The target is an EthD domain-containing protein from Polyporaceae.

Target sequence: MSAAATPTSKTAPDFRKDRVRVCGLMAKKQGVTDEEFSRHWREVHGPLFEGMEITKKNILLYEQHHYITAFDEGVAALGFDVVQYRGIAVFEAQSYEKIFEVFQSEEYKRIVLPDEANFIERSKTGFVAGDIVTFLKK

Starting minibinder sequence: MTEEQEVAKRLQNSREWLQALLDALATKVPRARRRARSEESKKYVADGAKALKGQIEASKANILELKRELREARRRGGS

Computed backbone of the complex, before any changes:
């Protein structure tokens, strides 16, 4: 008999529908130290990206996650792999089209793309997009 | 570093970047096209390939500008 009770409510939040997120998994260019990579990214590259009019128009959130190298040794001691990326660029917008538009724009090509060549290893840098579920928010 | 040395470094970095873009066009794009089975995946591959080609052209233009800047830096430096 299929007289089982109707589920009372869902136990997990829904996927967010108000925005999307793309993350760039940033590999540093050979010959650039971790400190040089982090400093250039924060102090030079970040302001260039933020300063574009297309960024201000399309991007809801731009964050940089700078990896803590000393923490990597603790991760390895726990038996996990230590990744070669040195940070994550986080982009949020209302749609993937709006994020893609930034990277197709004449502003990006003129201002940001030339600077990427100075500190990023393109062949080892990755990008991921995914749906968001928020379980806890304070 | 002198102005000439700074521009020369940026030029070399940009040449390496262009080569990475060209390598991606020659290898990664064809692989992505072979792997794409759904119409959605095929659309993303087409969009990505178009974007890559645009970035290749922008990178070439940046290299030409850097070459001009290098000539001017050498002229100002008396070398």
């Amino acid at each position: 008999m299929s007289a089982a009770a109707t589920p009372t409510s869902k136990t997990a939040p829904d996927f967010r529908k108000d925005r999307v997120r793309v993350c760039g998994l940033m590999a540093k260019k050979q010959g650039v130290t971790d400190e040089e990579f982090s400093r250039h990214w924060r102090e030079v590259h970040g302001p260039l990206f933020e300063g574009m009019e297309i960024t201000k128009k399309n991007i809801l959130l731009y964050e940089q996650h700078h990896y803590i190298t000393a923490f990597d040794e603790g991760v390895a001691a726990l038996g996990f792999d230590v990744v070669q990326y040195r940070g994550i660029a986080v982009f949020e917008a209302q749609s993937y089209e709006k994020i893609f538009e930034v990277f197709q724009s004449e502003e990006y090509k003129r201002i940001v793309l030339p600077d990427e060549a100075n500190f990023i290893e393109r062949s080892k840098t990755g990008f991921v997009a995914g749906d968001i579920v928020t379980f806890l928010k304070k | 570093m002198t102005e000439e040395q700074e521009v020369a470094k940026r030029l070399q970095n940009s040449r390496e970047w262009l080569q990475a873009l060209l390598d991606a066009l020659a290898t990664k794009v064809p692989r992505a096209r072979r792997r794409a089975r759904s119409e959605e995946s095929k659309k993303y591959v087409a969009d990505g390939a178009k974007a890559l080609k645009g970035q290749i052209e922008a990178s070439k233009a940046n290299i030409l500008e850097l070459k001009r800047e290098l000539r001017e830096a050498r002229r100002r430096g008396g070398s």

All structures and substitution effects described here come from computation, and none was measured in an experiment.

## Design 1: N13W

Asn13, in the binder's first helix, rests against target Lys29 and Asn118 and hydrogen-bonds to the latter. What does N13W do?

Prediction: Predicted affinity falls sharply from that of the starting design. The binder can no longer be placed reliably, perhaps because tryptophan is too bulky for this polar site.

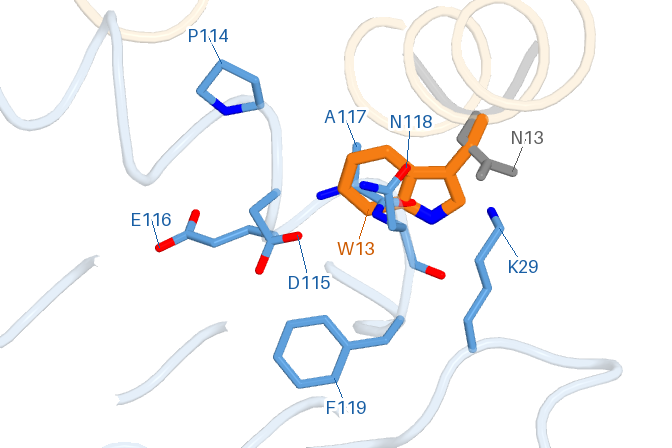
N13W is overlaid on the earlier pose near target Lys29, Ala117 and Asn118, with the old side chain gray, the new one orange and target residues blue. Throughout, dashed lines are the polar contacts of just the one model drawn; some don't hold up in repeat predictions, and the text doesn't count them.

## Design 2: R10S/N62Y

Binder Arg10 in helix 1 grazes target Asn118, and binder Asn62 in helix 2 touches target Pro114. How does R10S/N62Y fare?

Prediction: The modelled interaction is about as strong as before, and the pair is not kept. Both new residues preserve the old contacts, while binder Trp17 gains target Leu113 and binder Ala51 loses target Phe100.

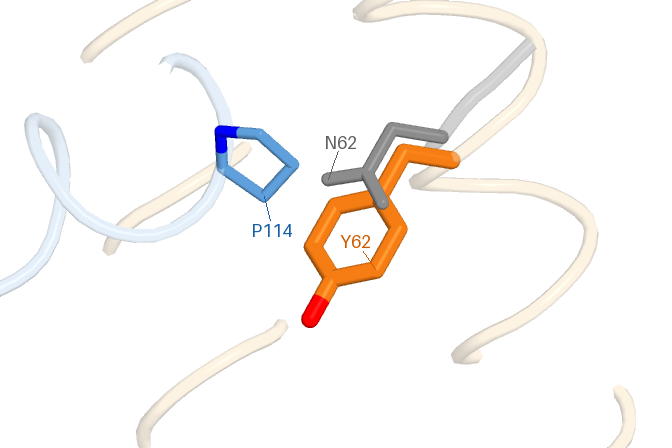
N62Y is shown beside target Pro114.

## Design 3: N13A

N13A trims binder Asn13, which contacts target Lys29 and Asn118, to a methyl side chain. What follows?

Prediction: The design underperforms badly in silico, and no dependable binding arrangement emerges. Since both small and large replacements do poorly, asparagine's particular shape and polarity probably matter.

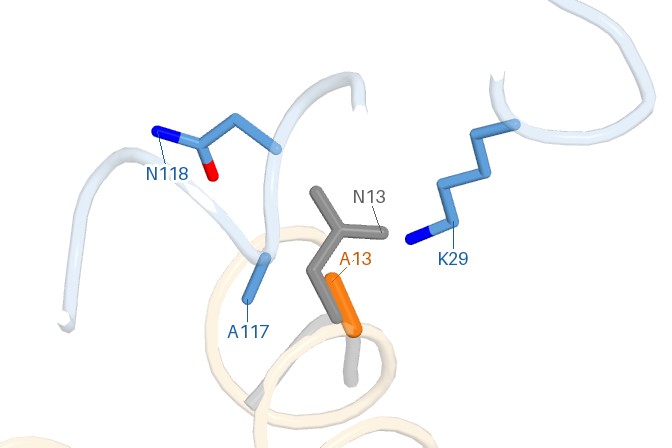
N13A appears with target Lys29, Ala117 and Asn118.

## Design 4: A51V

Binder Ala51 in helix 2 lies against target Phe100. What is the effect of A51V?

Prediction: Predicted affinity hardly moves, so the starting design stays. Valine touches target Gln104 instead of Phe100, apparently an even trade.

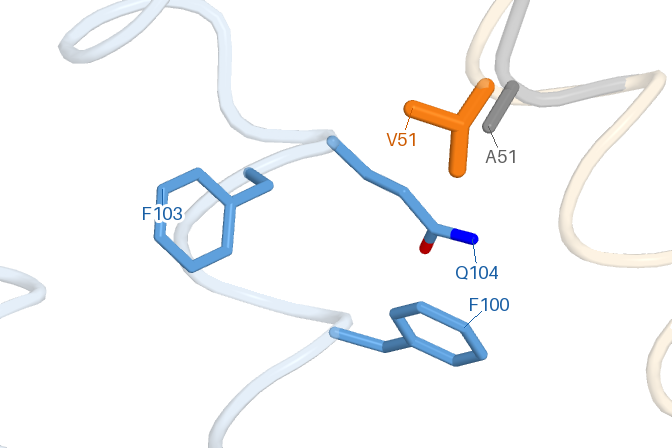
A51V is drawn with target Phe100, Phe103 and Gln104.

## Design 5: A49V

Binder Ala49 in helix 2 has no consistent contact with the target. How does A49V compare?

Prediction: It performs about the same in silico and is set aside. Valine also makes no lasting contact, which may explain the result, although binder Ala51 slips off target Phe100.

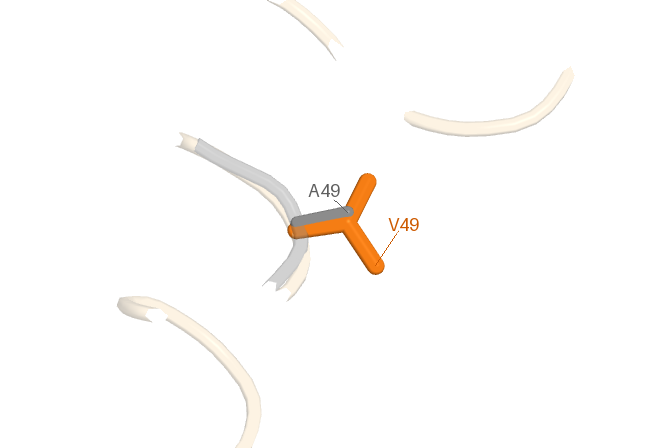
A49V is shown with no target residue near enough to draw.

## Design 6: N13G/N62H

Binder Asn13 meets target Lys29 and Asn118, while binder Asn62 meets target Pro114. What happens with N13G/N62H?

Prediction: The modelled interaction gets much weaker, leaving the binder's placement uncertain. Glycine removes the amide and tends to loosen helices, making it the likelier cause, but neither substitution is tested alone.

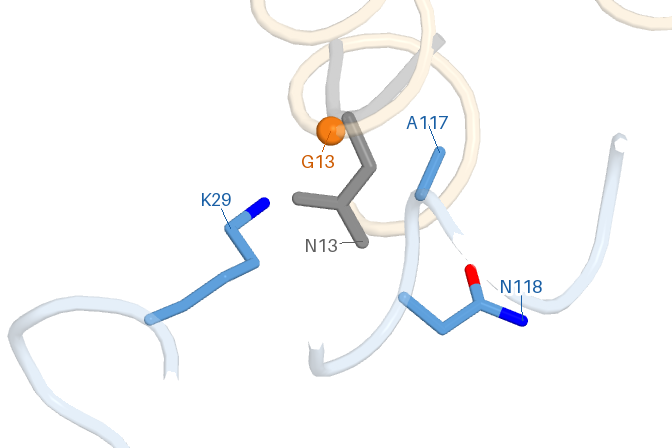
N13G is pictured near target Lys29, Ala117 and Asn118.

## Design 7: R10N/E16P

In binder helix 1, Arg10 brushes target Asn118 and Glu16 forms a salt bridge with target Lys29. What comes of R10N/E16P?

Prediction: The pair is predicted to diminish binding greatly, and no reliable complex results. Proline cannot form the salt bridge and interrupts helical hydrogen bonding, a plausible cause, though R10N may contribute.

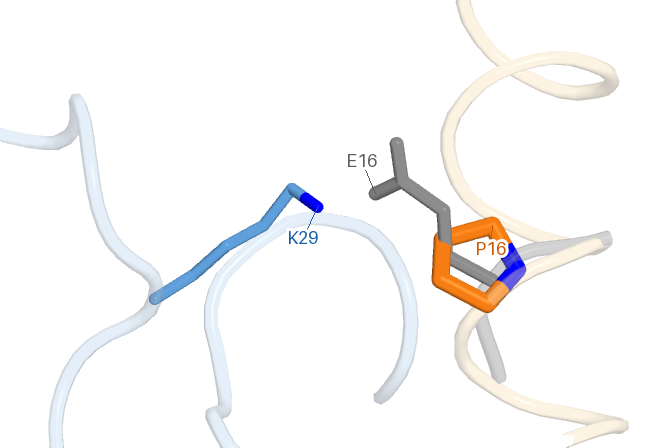
E16P is shown with target Lys29.

## Design 8: D47Q/A51V

Asp47 and Ala51, a turn apart in binder helix 2, both touch target Phe100. How does D47Q/A51V perform?

Prediction: Predicted affinity rises, making this the best design so far. Gln47 stays on target Phe100, Val51 meets target Phe103 and Gln104, and binder Tyr44 now reaches Phe100 too. A51V alone changes little, so the gain seems to need D47Q, by itself or together with valine. A neutral amide may suit this aromatic patch better than a charged carboxylate.

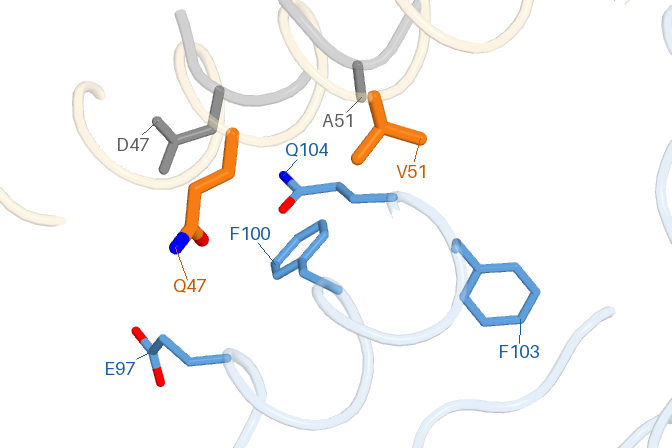
D47Q/A51V appears with target Glu97, Phe100, Phe103 and Gln104.

## Design 9: A20R

Binder Ala20 in helix 1 sits against target Arg122. What does adding A20R to D47Q/A51V do?

Prediction: Predicted affinity decreases, even though Arg20 forms a salt bridge with target Glu121 and touches Arg122 and Ser123. Binder Trp17 gains target Leu113, and binder Asn13 gains target Ala117 but loses its hydrogen bond to Asn118. That loss, or placing a positive charge beside Arg122, may outweigh the additions.

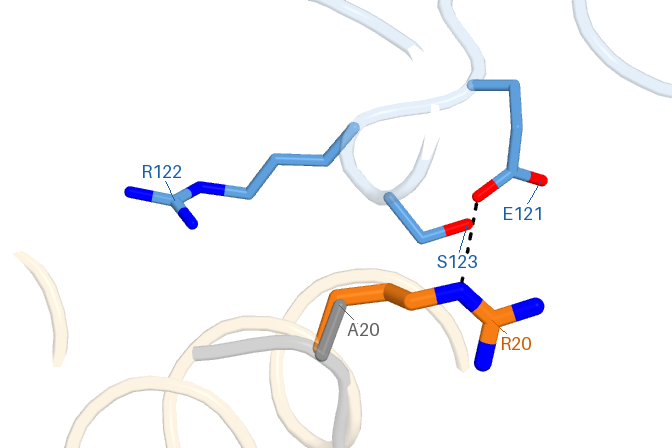
A20R is drawn beside target Glu121, Arg122 and Ser123.

## Design 10: Y44K

Binder Tyr44 in helix 2 leans on target Tyr96 and Phe100. How does Y44K fare?

Prediction: It underperforms the best design so far by a wide margin in silico. The binder has no well-defined position, possibly because a flexible, charged lysine cannot replace a ring among aromatic neighbours.

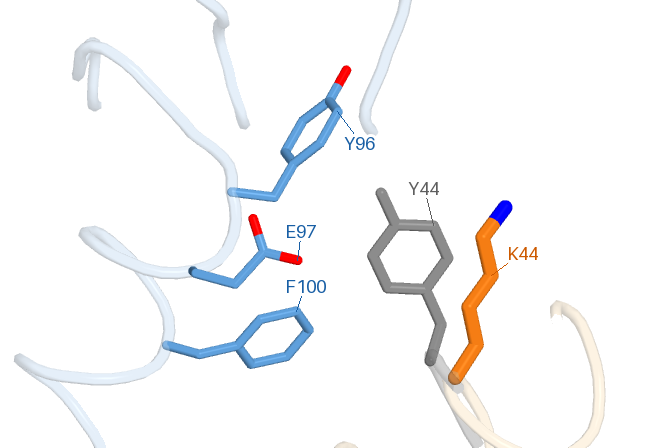
Y44K is overlaid on the earlier pose near target Tyr96, Glu97 and Phe100.

## Design 11: L21M

Binder Leu21 in helix 1 contacts target Arg122. What does L21M change?

Prediction: The substitution is predicted to boost binding and is carried forward. Met21 keeps the Arg122 contact, and binder Trp17 gains target Leu113. Unbranched methionine may fit more easily along the arginine and let the nearby ring settle.

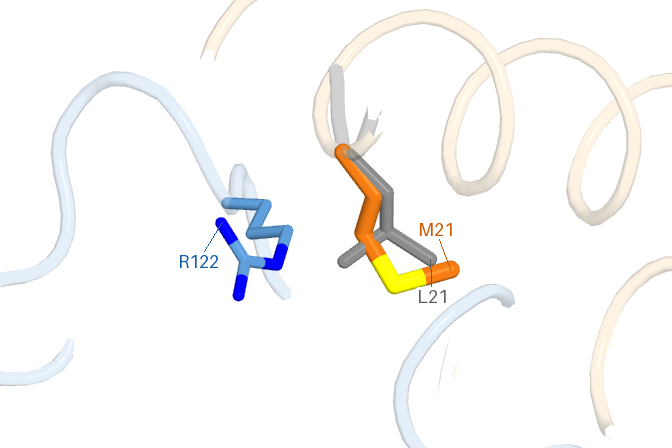
L21M is shown next to target Arg122.

## Design 12: N13M/Q55A

Binder Asn13 touches target Lys29 and hydrogen-bonds to Asn118. In helix 2, binder Gln55 hydrogen-bonds to the backbone of target Phe103 and touches Tyr108 and Leu113. What results from N13M/Q55A?

Prediction: Predicted affinity falls steeply. Met13 still touches target Lys29 and Asn118, Ala55 keeps only Leu113, and both hydrogen bonds vanish. Binder Lys50 gains target Gln104, while binder Trp17 loses Leu113. The missing polar contacts may be responsible, but the two effects cannot be separated.

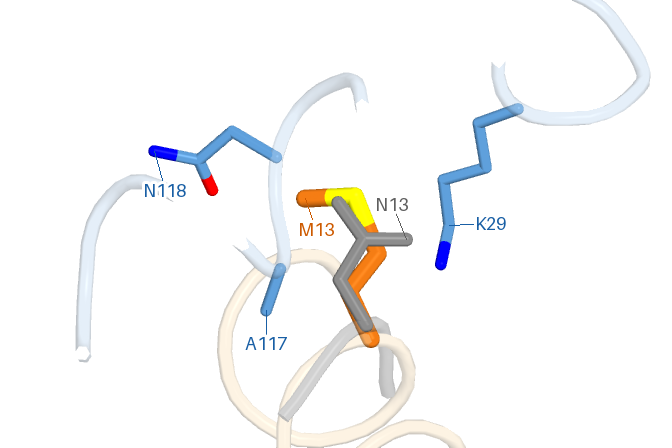
N13M appears beside target Lys29, Ala117 and Asn118.

## Design 13: N13A

With D47Q/A51V and L21M in place, binder Asn13 still contacts target Lys29 and Asn118. What does N13A do in this setting?

Prediction: The modelled interaction gets weaker, though less drastically than in design 3. Ala13 touches only target Ala117, giving up asparagine's contacts. The retained substitutions probably help hold the binder in position this time.

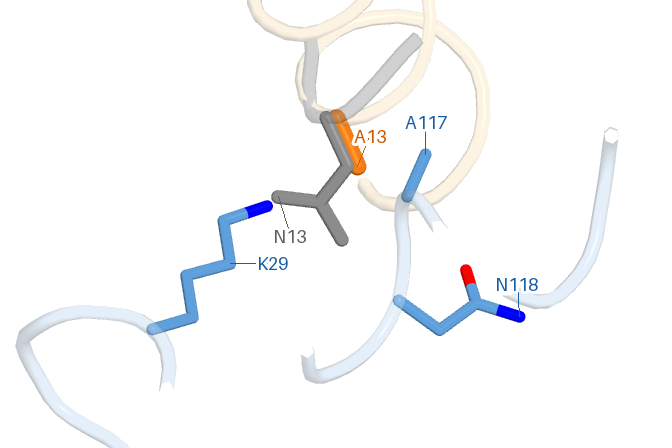
N13A is pictured with target Lys29, Ala117 and Asn118.

## Design 14: W17Y

Binder Trp17 in helix 1 nestles among target Leu113, Glu116, Ala117, Ile120 and Arg122. How does W17Y compare?

Prediction: Predicted affinity increases, and this becomes the best design so far. Tyrosine keeps those neighbours and adds a hydrogen bond to Glu116, a likely source of the gain. Elsewhere, binder Lys28 hydrogen-bonds to the backbone of target Ser123 and binder Gln55 to target Arg122, while binder Ala20 eases away from Arg122.

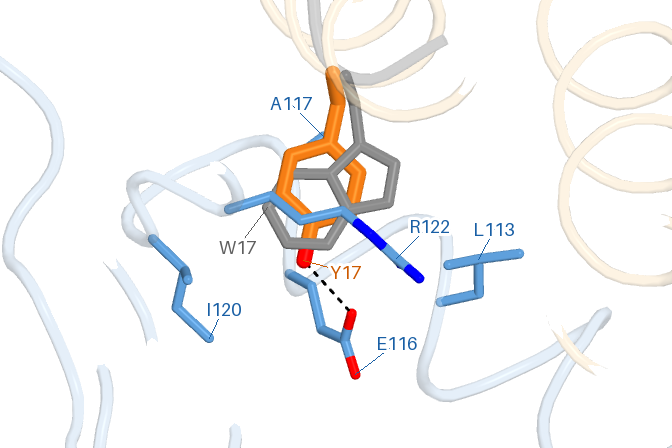
W17Y is shown among target Leu113, Glu116, Ala117, Ile120 and Arg122.

## Design 15: Y44F

Binder Tyr44 now rests on target Phe100. What happens when Y44F removes its hydroxyl?

Prediction: Predicted affinity holds roughly steady, and tyrosine stays. Phe44 touches target Tyr96 and Phe100, while binder Gln55 loses target Tyr108. Taken with Y44K, this suggests that the ring matters more than the hydroxyl.

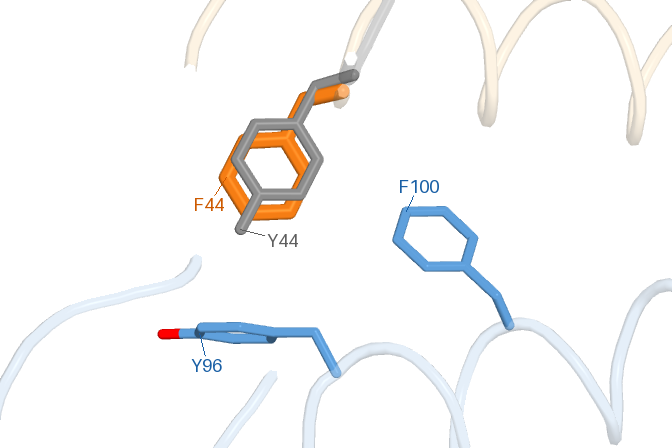
Y44F is drawn with target Tyr96 and Phe100.

## Design 16: Y17E

Binder Tyr17 hydrogen-bonds to target Glu116 and lies against Leu113, Ala117, Ile120 and Arg122. What is the effect of Y17E?

Prediction: The design underperforms in silico. Glu17 retains target Ala117 and Arg122 but brings a negative charge close to Glu116, so repulsion and lost ring packing are likely causes. Binder Met21 gains target Leu113, but binder Asn13, Lys28 and Gln55 lose contacts with target Asn118, Ser123 and Tyr108, respectively.

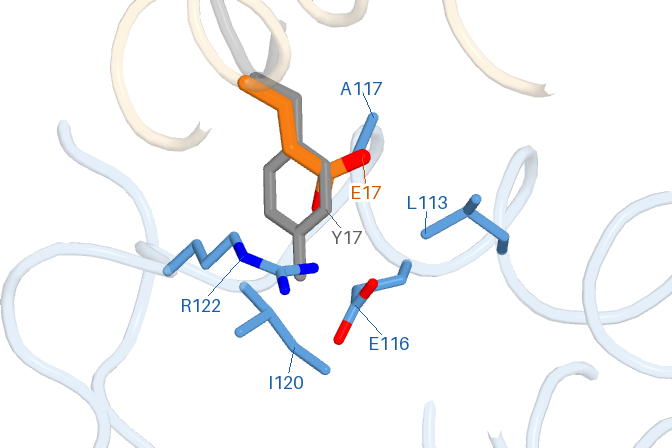
Y17E appears among target Leu113, Glu116, Ala117, Ile120 and Arg122.

## Design 17: A20S

Binder Ala20 now only skims target Arg122 and Ser123. What does A20S do?

Prediction: The modelled interaction is essentially unchanged, so alanine remains. Serine grazes the same residues and target Glu121, probably too lightly to matter.

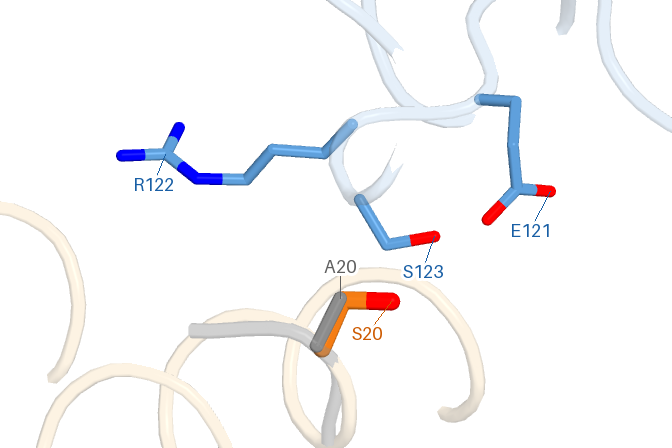
A20S is shown near target Glu121, Arg122 and Ser123.

## Design 18: Y17R/K28D

Binder Tyr17 fills the site around target Glu116 and Ile120, and binder Lys28, further along helix 1, hydrogen-bonds to the backbone of target Ser123. How does Y17R/K28D perform?

Prediction: Predicted affinity decreases greatly. Arg17 hydrogen-bonds to the backbone of target Leu113 and touches Leu113, Ala117 and Arg122, but loses Glu116 and Ile120. Asp28 makes no stable contact, and binder Asn13 no longer rests on target Asn118. Losing the ring, the lysine's bond or both could explain the drop.

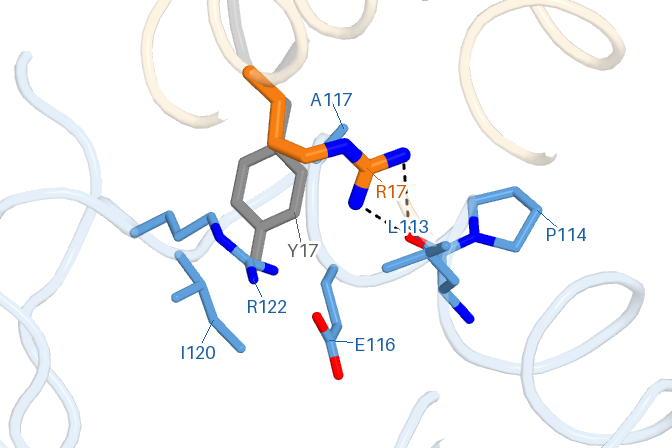
Y17R is pictured with target Leu113, Glu116, Ala117, Ile120 and Arg122.

## Design 19: Q55Y

Binder Gln55 hydrogen-bonds to target Arg122 and the Phe103 backbone, and touches Tyr108 and Leu113. What follows from Q55Y?

Prediction: The design is about level in silico and is not adopted. Tyr55 keeps these contacts except Arg122 and adds target Lys109. Binder Val51 shifts from target Phe103 to Gln104, binder Gln47 loses a hydrogen bond to Gln104, and binder Tyr17 loses target Leu113. Gains and losses may cancel.

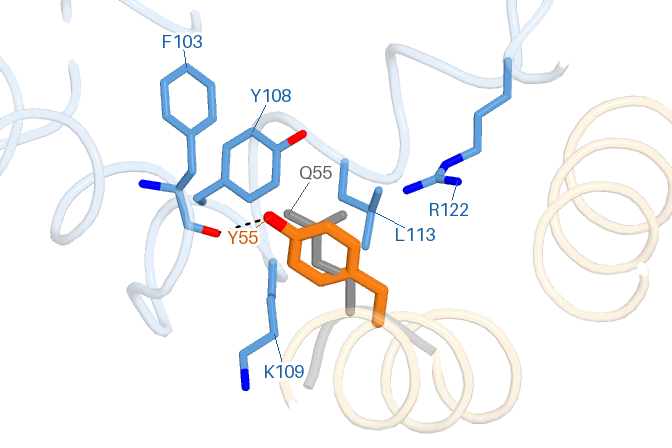
Q55Y is drawn with target Phe103, Tyr108, Lys109, Leu113 and Arg122.

## What the predictions favor

The best design overall is design 14, which carries W17Y/L21M/D47Q/A51V and far outperforms the starting design in silico.

Final sequence: MTEEQEVAKRLQNSREYLQAMLDALATKVPRARRRARSEESKKYVAQGAKVLKGQIEASKANILELKRELREARRRGGS

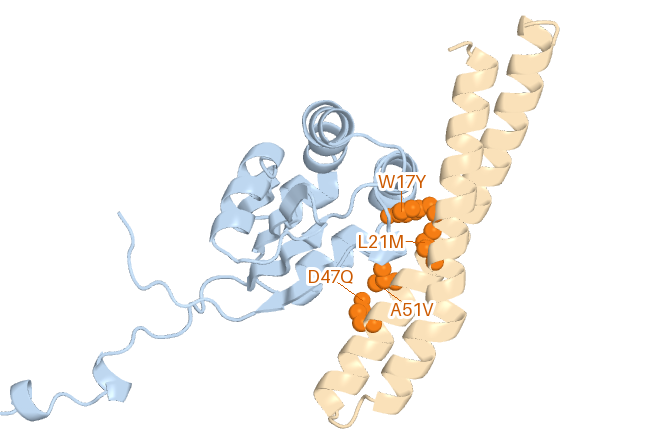
The final complex shows the target in pale blue and the binder in pale orange, with the W17Y/L21M/D47Q/A51V side chains as orange spheres.

On binder helix 1, the predictions favor tyrosine at 17, whose ring lies among target Leu113, Ala117, Ile120 and Arg122 while it hydrogen-bonds to Glu116. They also favor a flexible, hydrophobic methionine at 21 against target Arg122, and a compact, polar asparagine at 13 beside target Lys29, Ala117 and Asn118. That asparagine's hydrogen bond is absent from the final model, so its fit may matter as much as its bonding. Binder Glu16 and Lys28 add polar links to target Lys29 and Ser123, though neither is tested alone.

On helix 2, the preferred combination is an aromatic ring at 44, neutral glutamine at 47 and valine at 51, covering target Phe100, Phe103 and Gln104. Binder position 55 accepts glutamine or tyrosine, both able to hydrogen-bond to the target backbone, and binder Ala58 rests on target Lys109.

The predictions argue against replacing binder Asn13, placing charged residues at 17, or using lysine at 44 or arginine at 20. Proline at 16, aspartate at 28 and alanine at 55 are also suspect, although each appears only alongside another substitution.